How does an antibody grip a small, acidic surface where glutamates and aspartates lie among hydrophobic side chains? Burying a carboxylate costs it its water, so a binder must compensate while also fitting the nonpolar patches. The target is a lipoyl-binding domain-containing protein from Chloroflexota, and the binder is an antibody Fv. All structures and binding effects described here are computed predictions; none come from measurements.

Target sequence: MALIEVKMPKYGMTMTHGIIAKWHVSEGDHIEKGQPLLTIETEKVSTDLEAPASGTVVELTFAQDDEAEVGAVIAYIEES

Starting antibody: VH: QVQLVQSGGGLVKPGGSLRLSCAASGFNFRYSLMSWIRQAPGKGLEWVSDIQRGSDPAEYADFVKGRLTISRDNVKNSMYLHMNSLRVEDTAVYYCARFTPSKAVWGQGTLVTVSA VL: EIVMTQSPGTLSLSPGETATLSCRASQMVSGFYLAWYQQRRGQAPRLLIYGASKRYTDTPDRFRGSGSGTDFILTISRLEPEDFAVYYCQYRDDGPLTFGQGTKLEIK

Structure prediction before any mutation:
């Protein structure tokens, strides 16, 4: 079993943080690799970030509507 | 409901040993980062130790290295603080806690008294 | 290690007044990891504010967090009797968790 870190991605050269517009899952949910995990909003872009692995959502580190810095861990997944 | 329930405190003489327990429920305990925090009587909150989400080494405050050991039992959903070579200055209420940037859960606290 | 220094150590006020509590970091920090806790006598601390300015669940709107960089402020408007307690700021990014030494808010 592996613990997978999901980090706030960088979508542009000047991006320093993103807004978690919507979580598509709750802690304890099962998620499949490629499934939309959350919607991230930036100054220019609104896009889904997909789960990088299948497993159980251990932790959603920031709440919906929170800002998180690029590179911050925003979720943990226990890979199945 | 997310909950941390503590036990295991008490009175011990200097040089003695004690084990504190923290039972978790309502969240994924196995891969949660967990902390011990202490508070001496009339004093502030002081970080003691973290146990990491996976197999990474536990971390300890400088003042407790070598005397206190944190561990977890994922079958029992419990975290422990193994306390050895206790000193009078270790007298405090010890809290287990789970912190994320957006959440915090505290146990109710366990008093440890180290007195001759 | 990042050191969080709170001021004042003790603040004496009356119900209905406004309290201003300061927390200063020893270096520039991200407010996304800055939290404020309340501890009433005989109780465990509880989270009030996270991300420097966001109210946690059930935190009354008279509690307001602000600041960035090295300087962070907790403002408590229209003080209620239950607000007279000790307040701690907390910081952790990926280093050791640190608390300020606390500000005791006591009734005048």
């Amino acid at each position: 079993m592996a613990l997978i870190e999901v980090k706030m991605p960088k979508y542009g050269m000047t991006m320093t943080h993103g807004i978690i517009a919507k979580w598509h899952v709750s802690e304890g949910d099962h998620i499949e690799k490629g499934q939309p995990l959350l919607t991230i909003e930036t100054e220019k872009v609104s896009t889904d970030l997909e789960a990088p692995a299948s497993g159980t959502v251990v932790e959603l580190t920031f709440a919906q509507d929170d800002e998180a810095e690029v590179g911050a861990v925003i979720a943990y997944i226990e890979e199945s | 409901q997310v909950q941390l329930v503590q036990s295991g405190g008490g009175l011990v003489k200097p040089g003695g040993s004690l084990r504190l327990s923290c039972a978790a429920s309502g969240f994924n305990f196995r891969y949660s980062l967990m902390s011990w925090i202490r508070q001496a009587p009339g004093k502030g909150l002081e970080w003691v130790s973290d146990i990491q989400r996976g197999s990474d080494p536990a971390e300890y405050a400088d003042f407790v290295k070598g005397r206190l050991t944190i561990s977890r039992d994922n079958v029992k959903n419990s975290m422990y603080l193994h306390m050895n070579s206790l000193r009078v200055e270790d007298t405090a209420v010890y809290y287990c806690a789970r912190f994320t940037p957006s959440k915090a859960v505290w146990g109710q606290g366990t008093l440890v008294t180290v007195s001759a | 290690e990042i050191v969080m220094t709170q001021s004042p150590g003790t603040l004496s006020l009356s119900p209905g007044e406004t309290a201003t509590l300061s927390c200063r970091a020893s270096q520039m920090v991200s407010g996304f990891y800055l939290a404020w806790y309340q501890q009433r006598r005989g109780q465990a601390p509880r989270l009030l504010i996270y991300g420097a300015s966001k109210r946690y669940t059930d935190t009354p709107d008279r509690f307001r967090g602000s600041g960035s960089g090295t300087d962070f402020i907790l403002t408590i408007s229209r003080l209620e009797p239950e607000d007279f307690a000790v307040y701690y700021c907390q910081y952790r990014d990926d280093g050791p968790l640190t608390f300020g030494q606390g500000t005791k808010l006591e009734i005048k």

Antibody residues are marked HC (heavy chain) or LC (light chain), and unmarked residues belong to the target. Numbering is sequential along each chain. Each step is compared with the parent sequence, the best design up to that point.

HC Ser102 in CDR-H3 hydrogen-bonds to the Thr61 backbone, and LC Ser30 in CDR-L1 to Glu69. Does HC Ser102→Asn/LC Ser30→Asn weaken or strengthen association with the target?

Result: It is predicted to weaken it. No reliable binding geometry emerges. The longer amides may not fit where the hydroxyls did, though either substitution could be responsible.

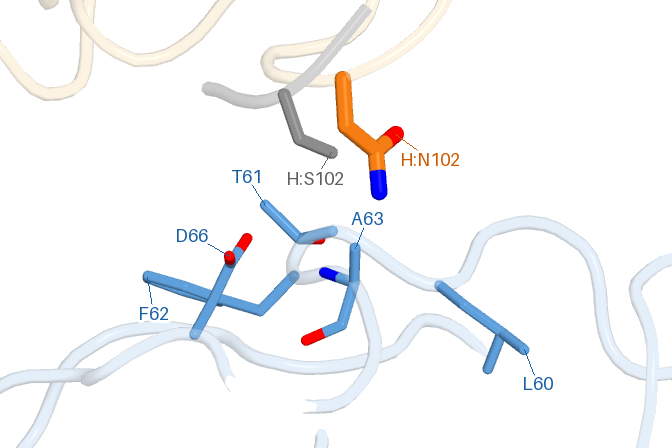
HC Ser102→Asn near Thr61, Phe62 and Ala63, with the old side chain gray, the new one orange and target residues blue. Dashes in these pictures mark polar contacts in a single prediction; the text goes by what most predictions agree on, which may be fewer bonds.

LC Gly31 in CDR-L1 makes no lasting contact. What does LC Gly31→Arg do to target engagement?

Result: Much stronger engagement is predicted, and this becomes the parent sequence. The arginine forms a salt bridge with Glu67, and LC Phe32 now touches His17. A positive side chain plausibly suits this acidic edge.

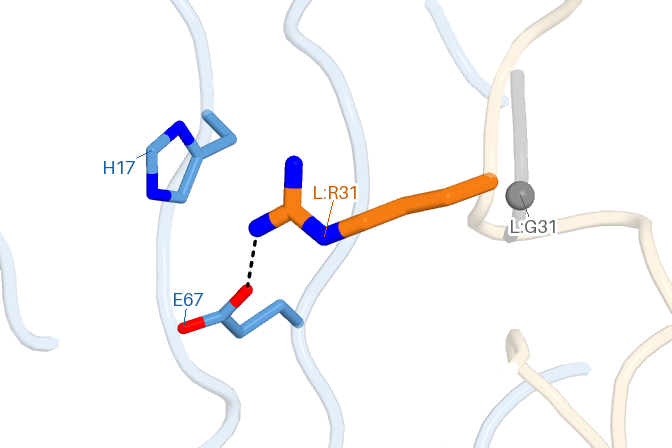
LC Gly31→Arg beside His17 and Glu67.

HC Thr100 in CDR-H3 rests against Glu59, LC Arg31 pairs with Glu67, and LC Phe32 lies against His17, Glu67 and Glu69. Does HC Thr100→Gly/LC Arg31→Ser/LC Phe32→Leu favour binding or disfavour it?

Result: The prediction strongly disfavours it, and the complex cannot be placed with confidence. A charge, an aromatic ring and a small branched side chain disappear together, so their effects cannot be separated.

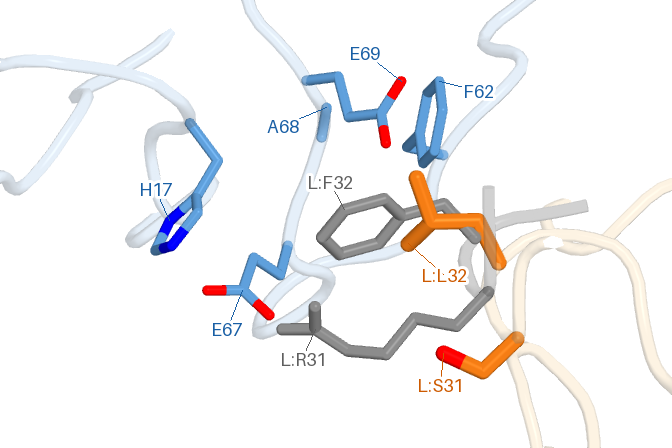
LC Arg31→Ser/LC Phe32→Leu near His17, Glu67 and Glu69.

Does HC Thr100→Phe alone, at that same contact with Glu59, weaken or strengthen association?

Result: It greatly weakens predicted association, leaving no dependable model of the complex. A large nonpolar ring probably crowds this spot and offers the carboxylate little in return.

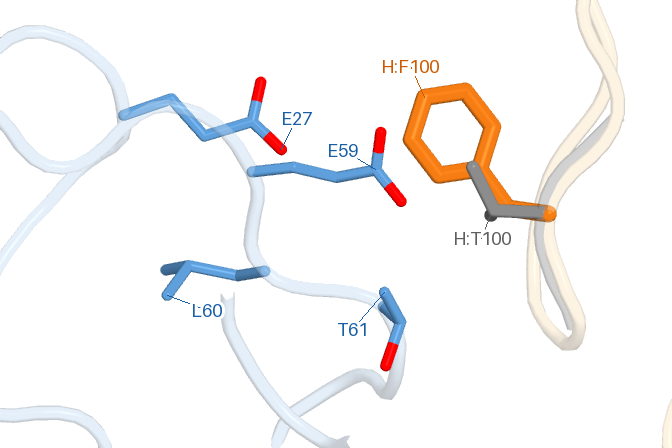
HC Thr100→Phe near Glu27, Glu59 and Leu60.

LC Lys54 in CDR-L2 forms a salt bridge with Asp66 and a hydrogen bond to the Asp65 backbone. What follows for engagement from LC Lys54→Ile?

Result: Much weaker engagement is expected, and the binding geometry becomes uncertain. Isoleucine can make neither interaction, which suggests that the lysine's charged tip is an anchor.

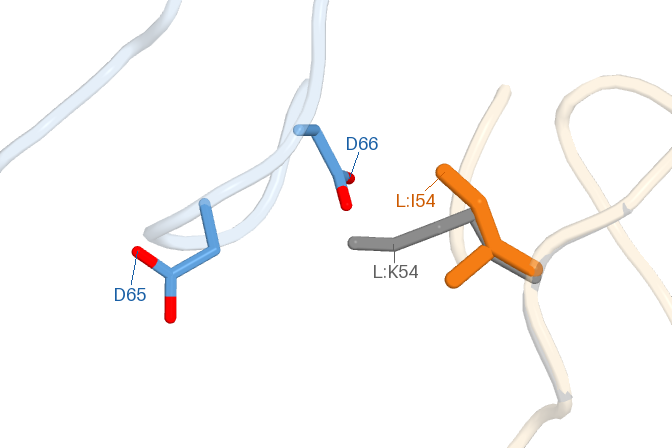
LC Lys54→Ile near Asp65 and Asp66, with the variant overlaid on the earlier design's pose.

HC Asn28 in CDR-H1 touches Val58, while HC Pro57 in CDR-H2 and LC Asp93 in CDR-L3 have no regular partners. Does HC Asn28→Phe/HC Pro57→Glu/LC Asp93→Tyr favour binding?

Result: It favours predicted binding, and all three substitutions enter the parent sequence. The phenylalanine covers Gly28, Thr56 and Val58, the tyrosine grazes Glu69, and the glutamate stays clear of the target. Some CDR-H3 contact with Thr61 is lost. Wider coverage or removing an aspartate near an acidic surface could help, but this step cannot say which.

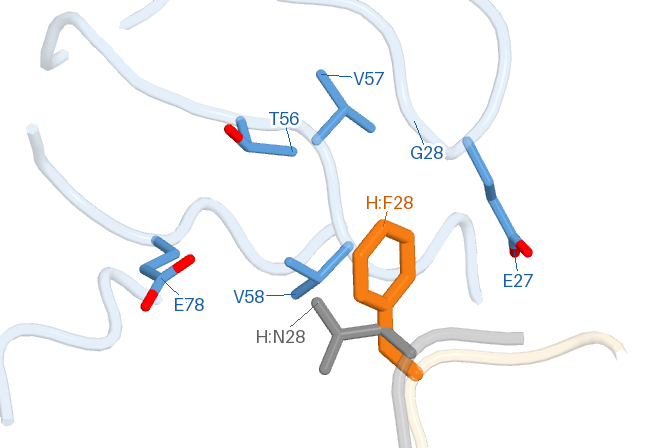
HC Asn28→Phe near Gly28, Thr56 and Val58.

HC Phe28 covers that patch, HC Pro101 in CDR-H3 meets Phe62, and framework LC Tyr50 both leans on and hydrogen-bonds to Asp66. Does HC Phe28→Tyr/HC Pro101→Leu/LC Tyr50→Asn weaken or strengthen association?

Result: It sharply weakens it in the model. The new tyrosine hydrogen-bonds to Glu78, and the leucine contacts Thr61 and Phe62. The asparagine still bonds to Asp66 but lacks the ring's close fit, and LC Lys54 lets go of the Asp65 backbone. Losing the ring or the proline's rigidity may outweigh the new contacts.

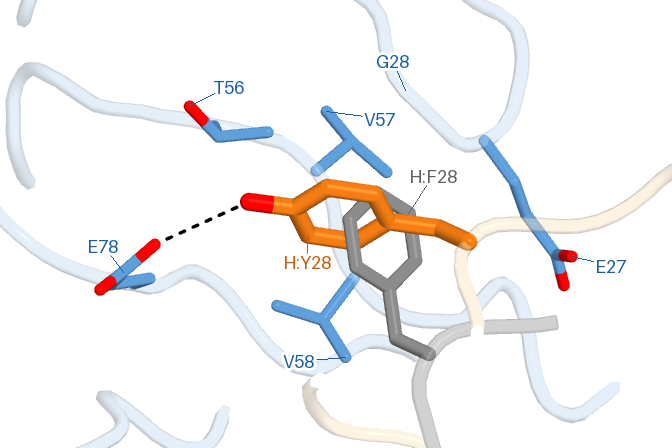
HC Phe28→Tyr near Thr56, Val58 and Glu78.

LC Arg31 forms a salt bridge with Glu67. What is the consequence of LC Arg31→Lys for engagement?

Result: Probably no change, and the parent sequence stays. The lysine finds no steady partner, although LC Tyr33 gains contact with Phe62. Nearby positive charge, or simply replacing a flexible glycine, may matter more than this particular salt bridge.

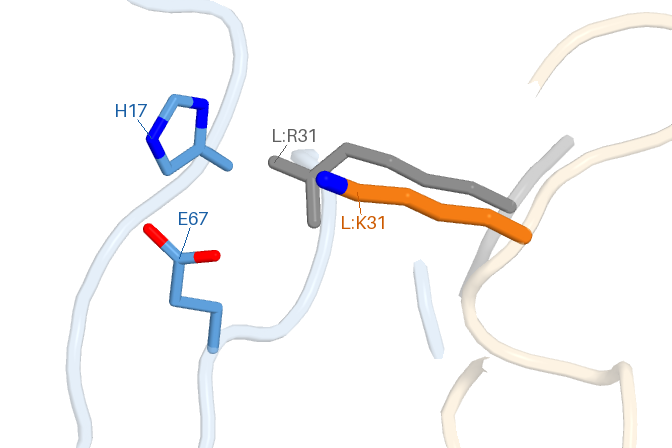
LC Arg31→Lys beside His17 and Glu67.

HC Phe28 spans Gly28, Thr56 and Val58. Does the reversion HC Phe28→Asn favour binding or disfavour it?

Result: Neither, by the prediction, so phenylalanine remains. The asparagine touches only Val58. The earlier gain therefore seems to owe more to HC Glu57, LC Tyr93 or both than to this ring.

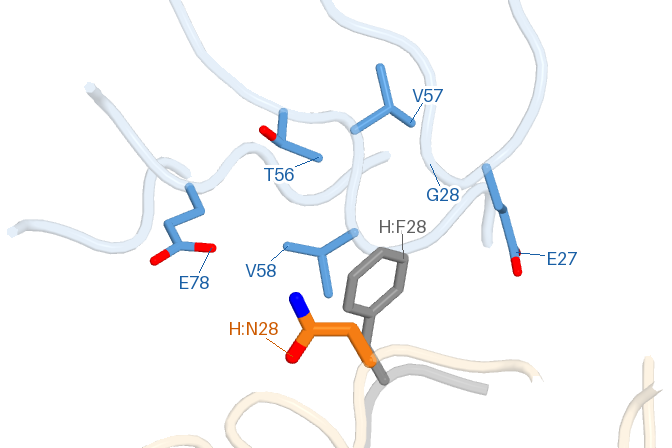
HC Phe28→Asn near Gly28, Thr56 and Val58.

Alongside HC Phe28 on its patch, HC Glu57 has no target partner, and LC Tyr33 in CDR-L1 brushes Glu69 and Ala72. Does HC Phe28→Asn/HC Glu57→Pro/LC Tyr33→Ser weaken or strengthen association?

Result: Predicted association is far weaker. The asparagine keeps only Val58, and neither proline nor serine holds a contact. Since the asparagine alone was neutral, suspicion falls on the other two. The tyrosine may support its loop, but the contacts do not settle this.

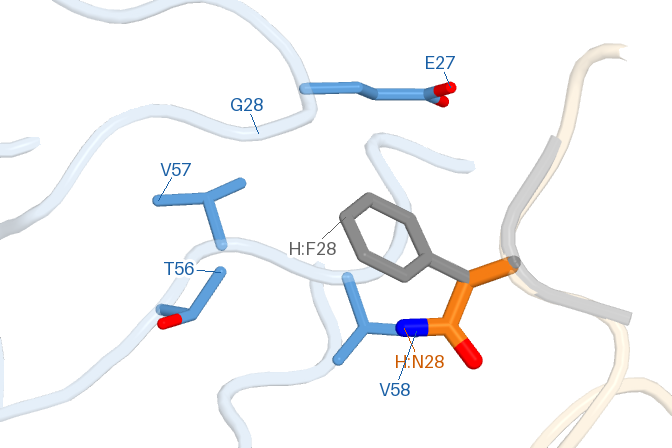
HC Phe28→Asn beside Thr56, Val57 and Val58.

HC Ser102 hydrogen-bonds to the Thr61 backbone and touches Phe62. What does HC Ser102→Lys mean for engagement?

Result: Probably weaker engagement. The lysine bonds to the Leu60 backbone and lies along Thr61, Phe62 and Ala63, but the Thr61 hydrogen bond goes, as does the salt bridge between HC Lys103 and Glu27. A small residue seems to seat this loop better, consistent with the earlier asparagine variant.

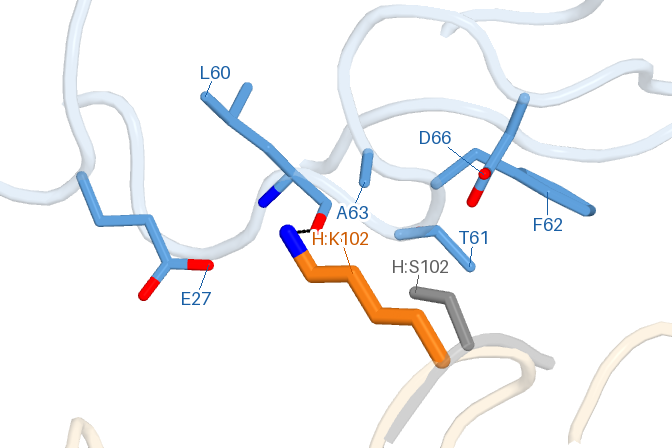
HC Ser102→Lys near Leu60, Thr61, Phe62 and Ala63.

HC Tyr31 in CDR-H1 contacts Leu3 and Val58 and hydrogen-bonds to Glu78, HC Ser102 holds Thr61, and LC Tyr50 holds Asp66. Does HC Tyr31→Arg/HC Ser102→Lys/LC Tyr50→Gln favour binding?

Result: It heavily disfavours predicted binding, and no trustworthy arrangement is found. The lysine was already costly alone, and removing both aromatic rings probably adds to the damage.

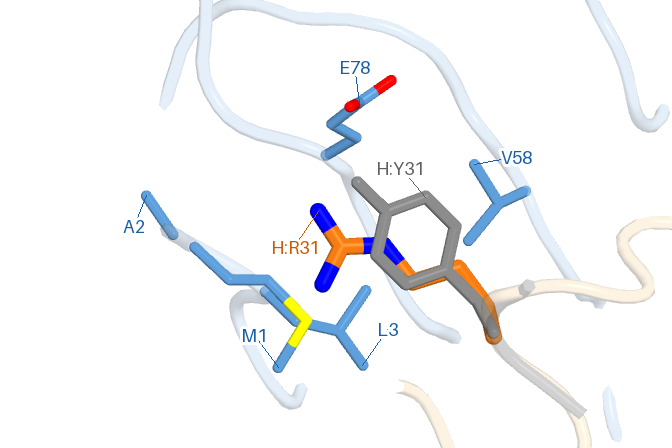
HC Tyr31→Arg near Leu3, Val58 and Glu78, with the variant overlaid on the earlier design's pose.

HC Gly54 in CDR-H2 has no steady contact, while LC Phe32 lies against His17, Glu67 and Glu69. Does HC Gly54→Trp/LC Phe32→Lys weaken or strengthen association?

Result: It is predicted to weaken it greatly, with no clear docking geometry. Lysine may be a poor replacement for a flat ring even among glutamates, or tryptophan may distort CDR-H2.

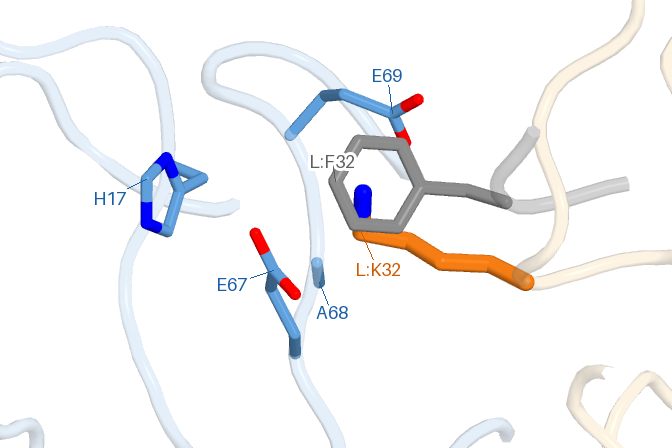
LC Phe32→Lys near His17, Glu67 and Glu69.

HC Ser32 in CDR-H1 just reaches Glu59, and HC Phe99 in CDR-H3 has no lasting contact. How does HC Ser32→Ala/HC Phe99→Leu affect engagement?

Result: Probably stronger engagement, and both substitutions join the parent sequence. The alanine skims Val58, and the leucine stays off the target. HC Arg98 switches its salt bridge from Glu59 to Glu27, HC Arg53 settles against Glu59, and HC Phe28 reaches Glu27. HC Tyr31 loses Leu3 and its hydrogen bond to Glu78. The benefit may be indirect, through repositioned loops.

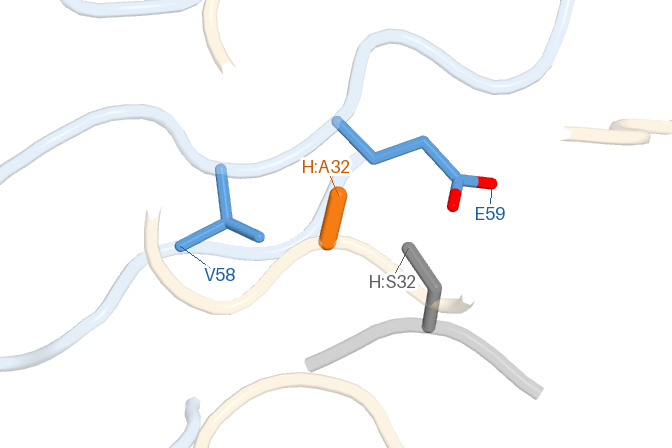
HC Ser32→Ala beside Val58 and Glu59.

HC Phe28 now covers Glu27, Gly28, Thr56 and Val58, and HC Thr100 rests on Glu59. Does HC Phe28→Asn/HC Thr100→Lys favour binding or disfavour it?

Result: The model strongly disfavours it. The asparagine makes only glancing contacts. The lysine pairs with Glu27 and bonds to the Leu60 backbone, but HC Lys103 loses Glu27 and HC Ser102 loses Thr61 and Phe62. As the asparagine was tolerated in an earlier parent, the long lysine is the likelier cause.

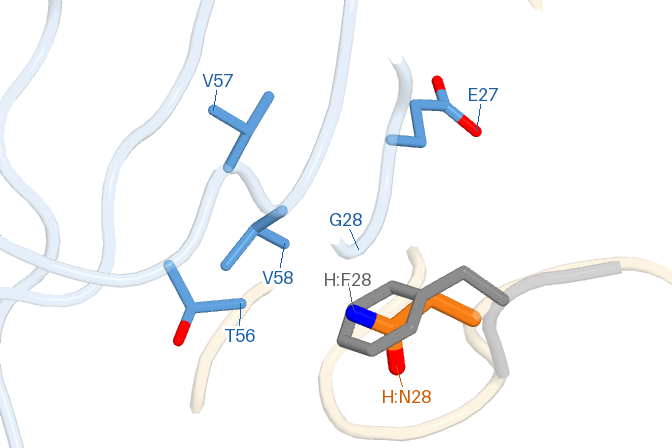
HC Phe28→Asn near Glu27, Gly28, Thr56 and Val58.

The best design overall carries HC Asn28→Phe/HC Ser32→Ala/HC Pro57→Glu/HC Phe99→Leu/LC Gly31→Arg/LC Asp93→Tyr. Its interface is confidently modelled, and its predicted binding is far better than at the start.

Final antibody: VH: QVQLVQSGGGLVKPGGSLRLSCAASGFFFRYALMSWIRQAPGKGLEWVSDIQRGSDEAEYADFVKGRLTISRDNVKNSMYLHMNSLRVEDTAVYYCARLTPSKAVWGQGTLVTVSA VL: EIVMTQSPGTLSLSPGETATLSCRASQMVSRFYLAWYQQRRGQAPRLLIYGASKRYTDTPDRFRGSGSGTDFILTISRLEPEDFAVYYCQYRYDGPLTFGQGTKLEIK

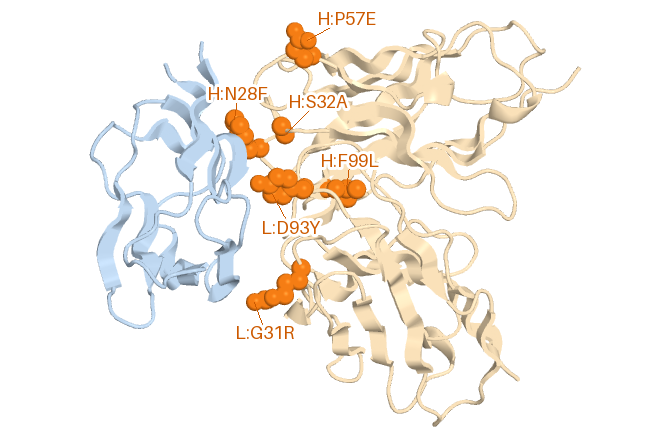
The whole final complex, with the target pale blue, the antibody pale orange and side chains that differ from the start as orange spheres.

What does this target want from a binder? The predictions favour positive side chains facing its carboxylates. The clearest cases are LC Lys54 at Asp66 and arginine or lysine at LC 31 near Glu67. The final model also pairs HC Arg53 with Glu59, HC Arg98 and HC Lys103 with Glu27, and HC Arg30 with Glu78, though these are not tested individually.

They favour keeping the aromatic rings of HC Tyr31, LC Phe32, LC Tyr33 and LC Tyr50, on evidence from combined substitutions only, whereas the ring at HC 28 appears optional. Along the stretch from Glu59 to Phe62, they favour the compact HC Thr100, HC Pro101 and HC Ser102. What they disfavour is a hydrophobic replacement for LC Lys54, or bulky side chains at HC 100 and HC 102, even positive ones that make new contacts of their own.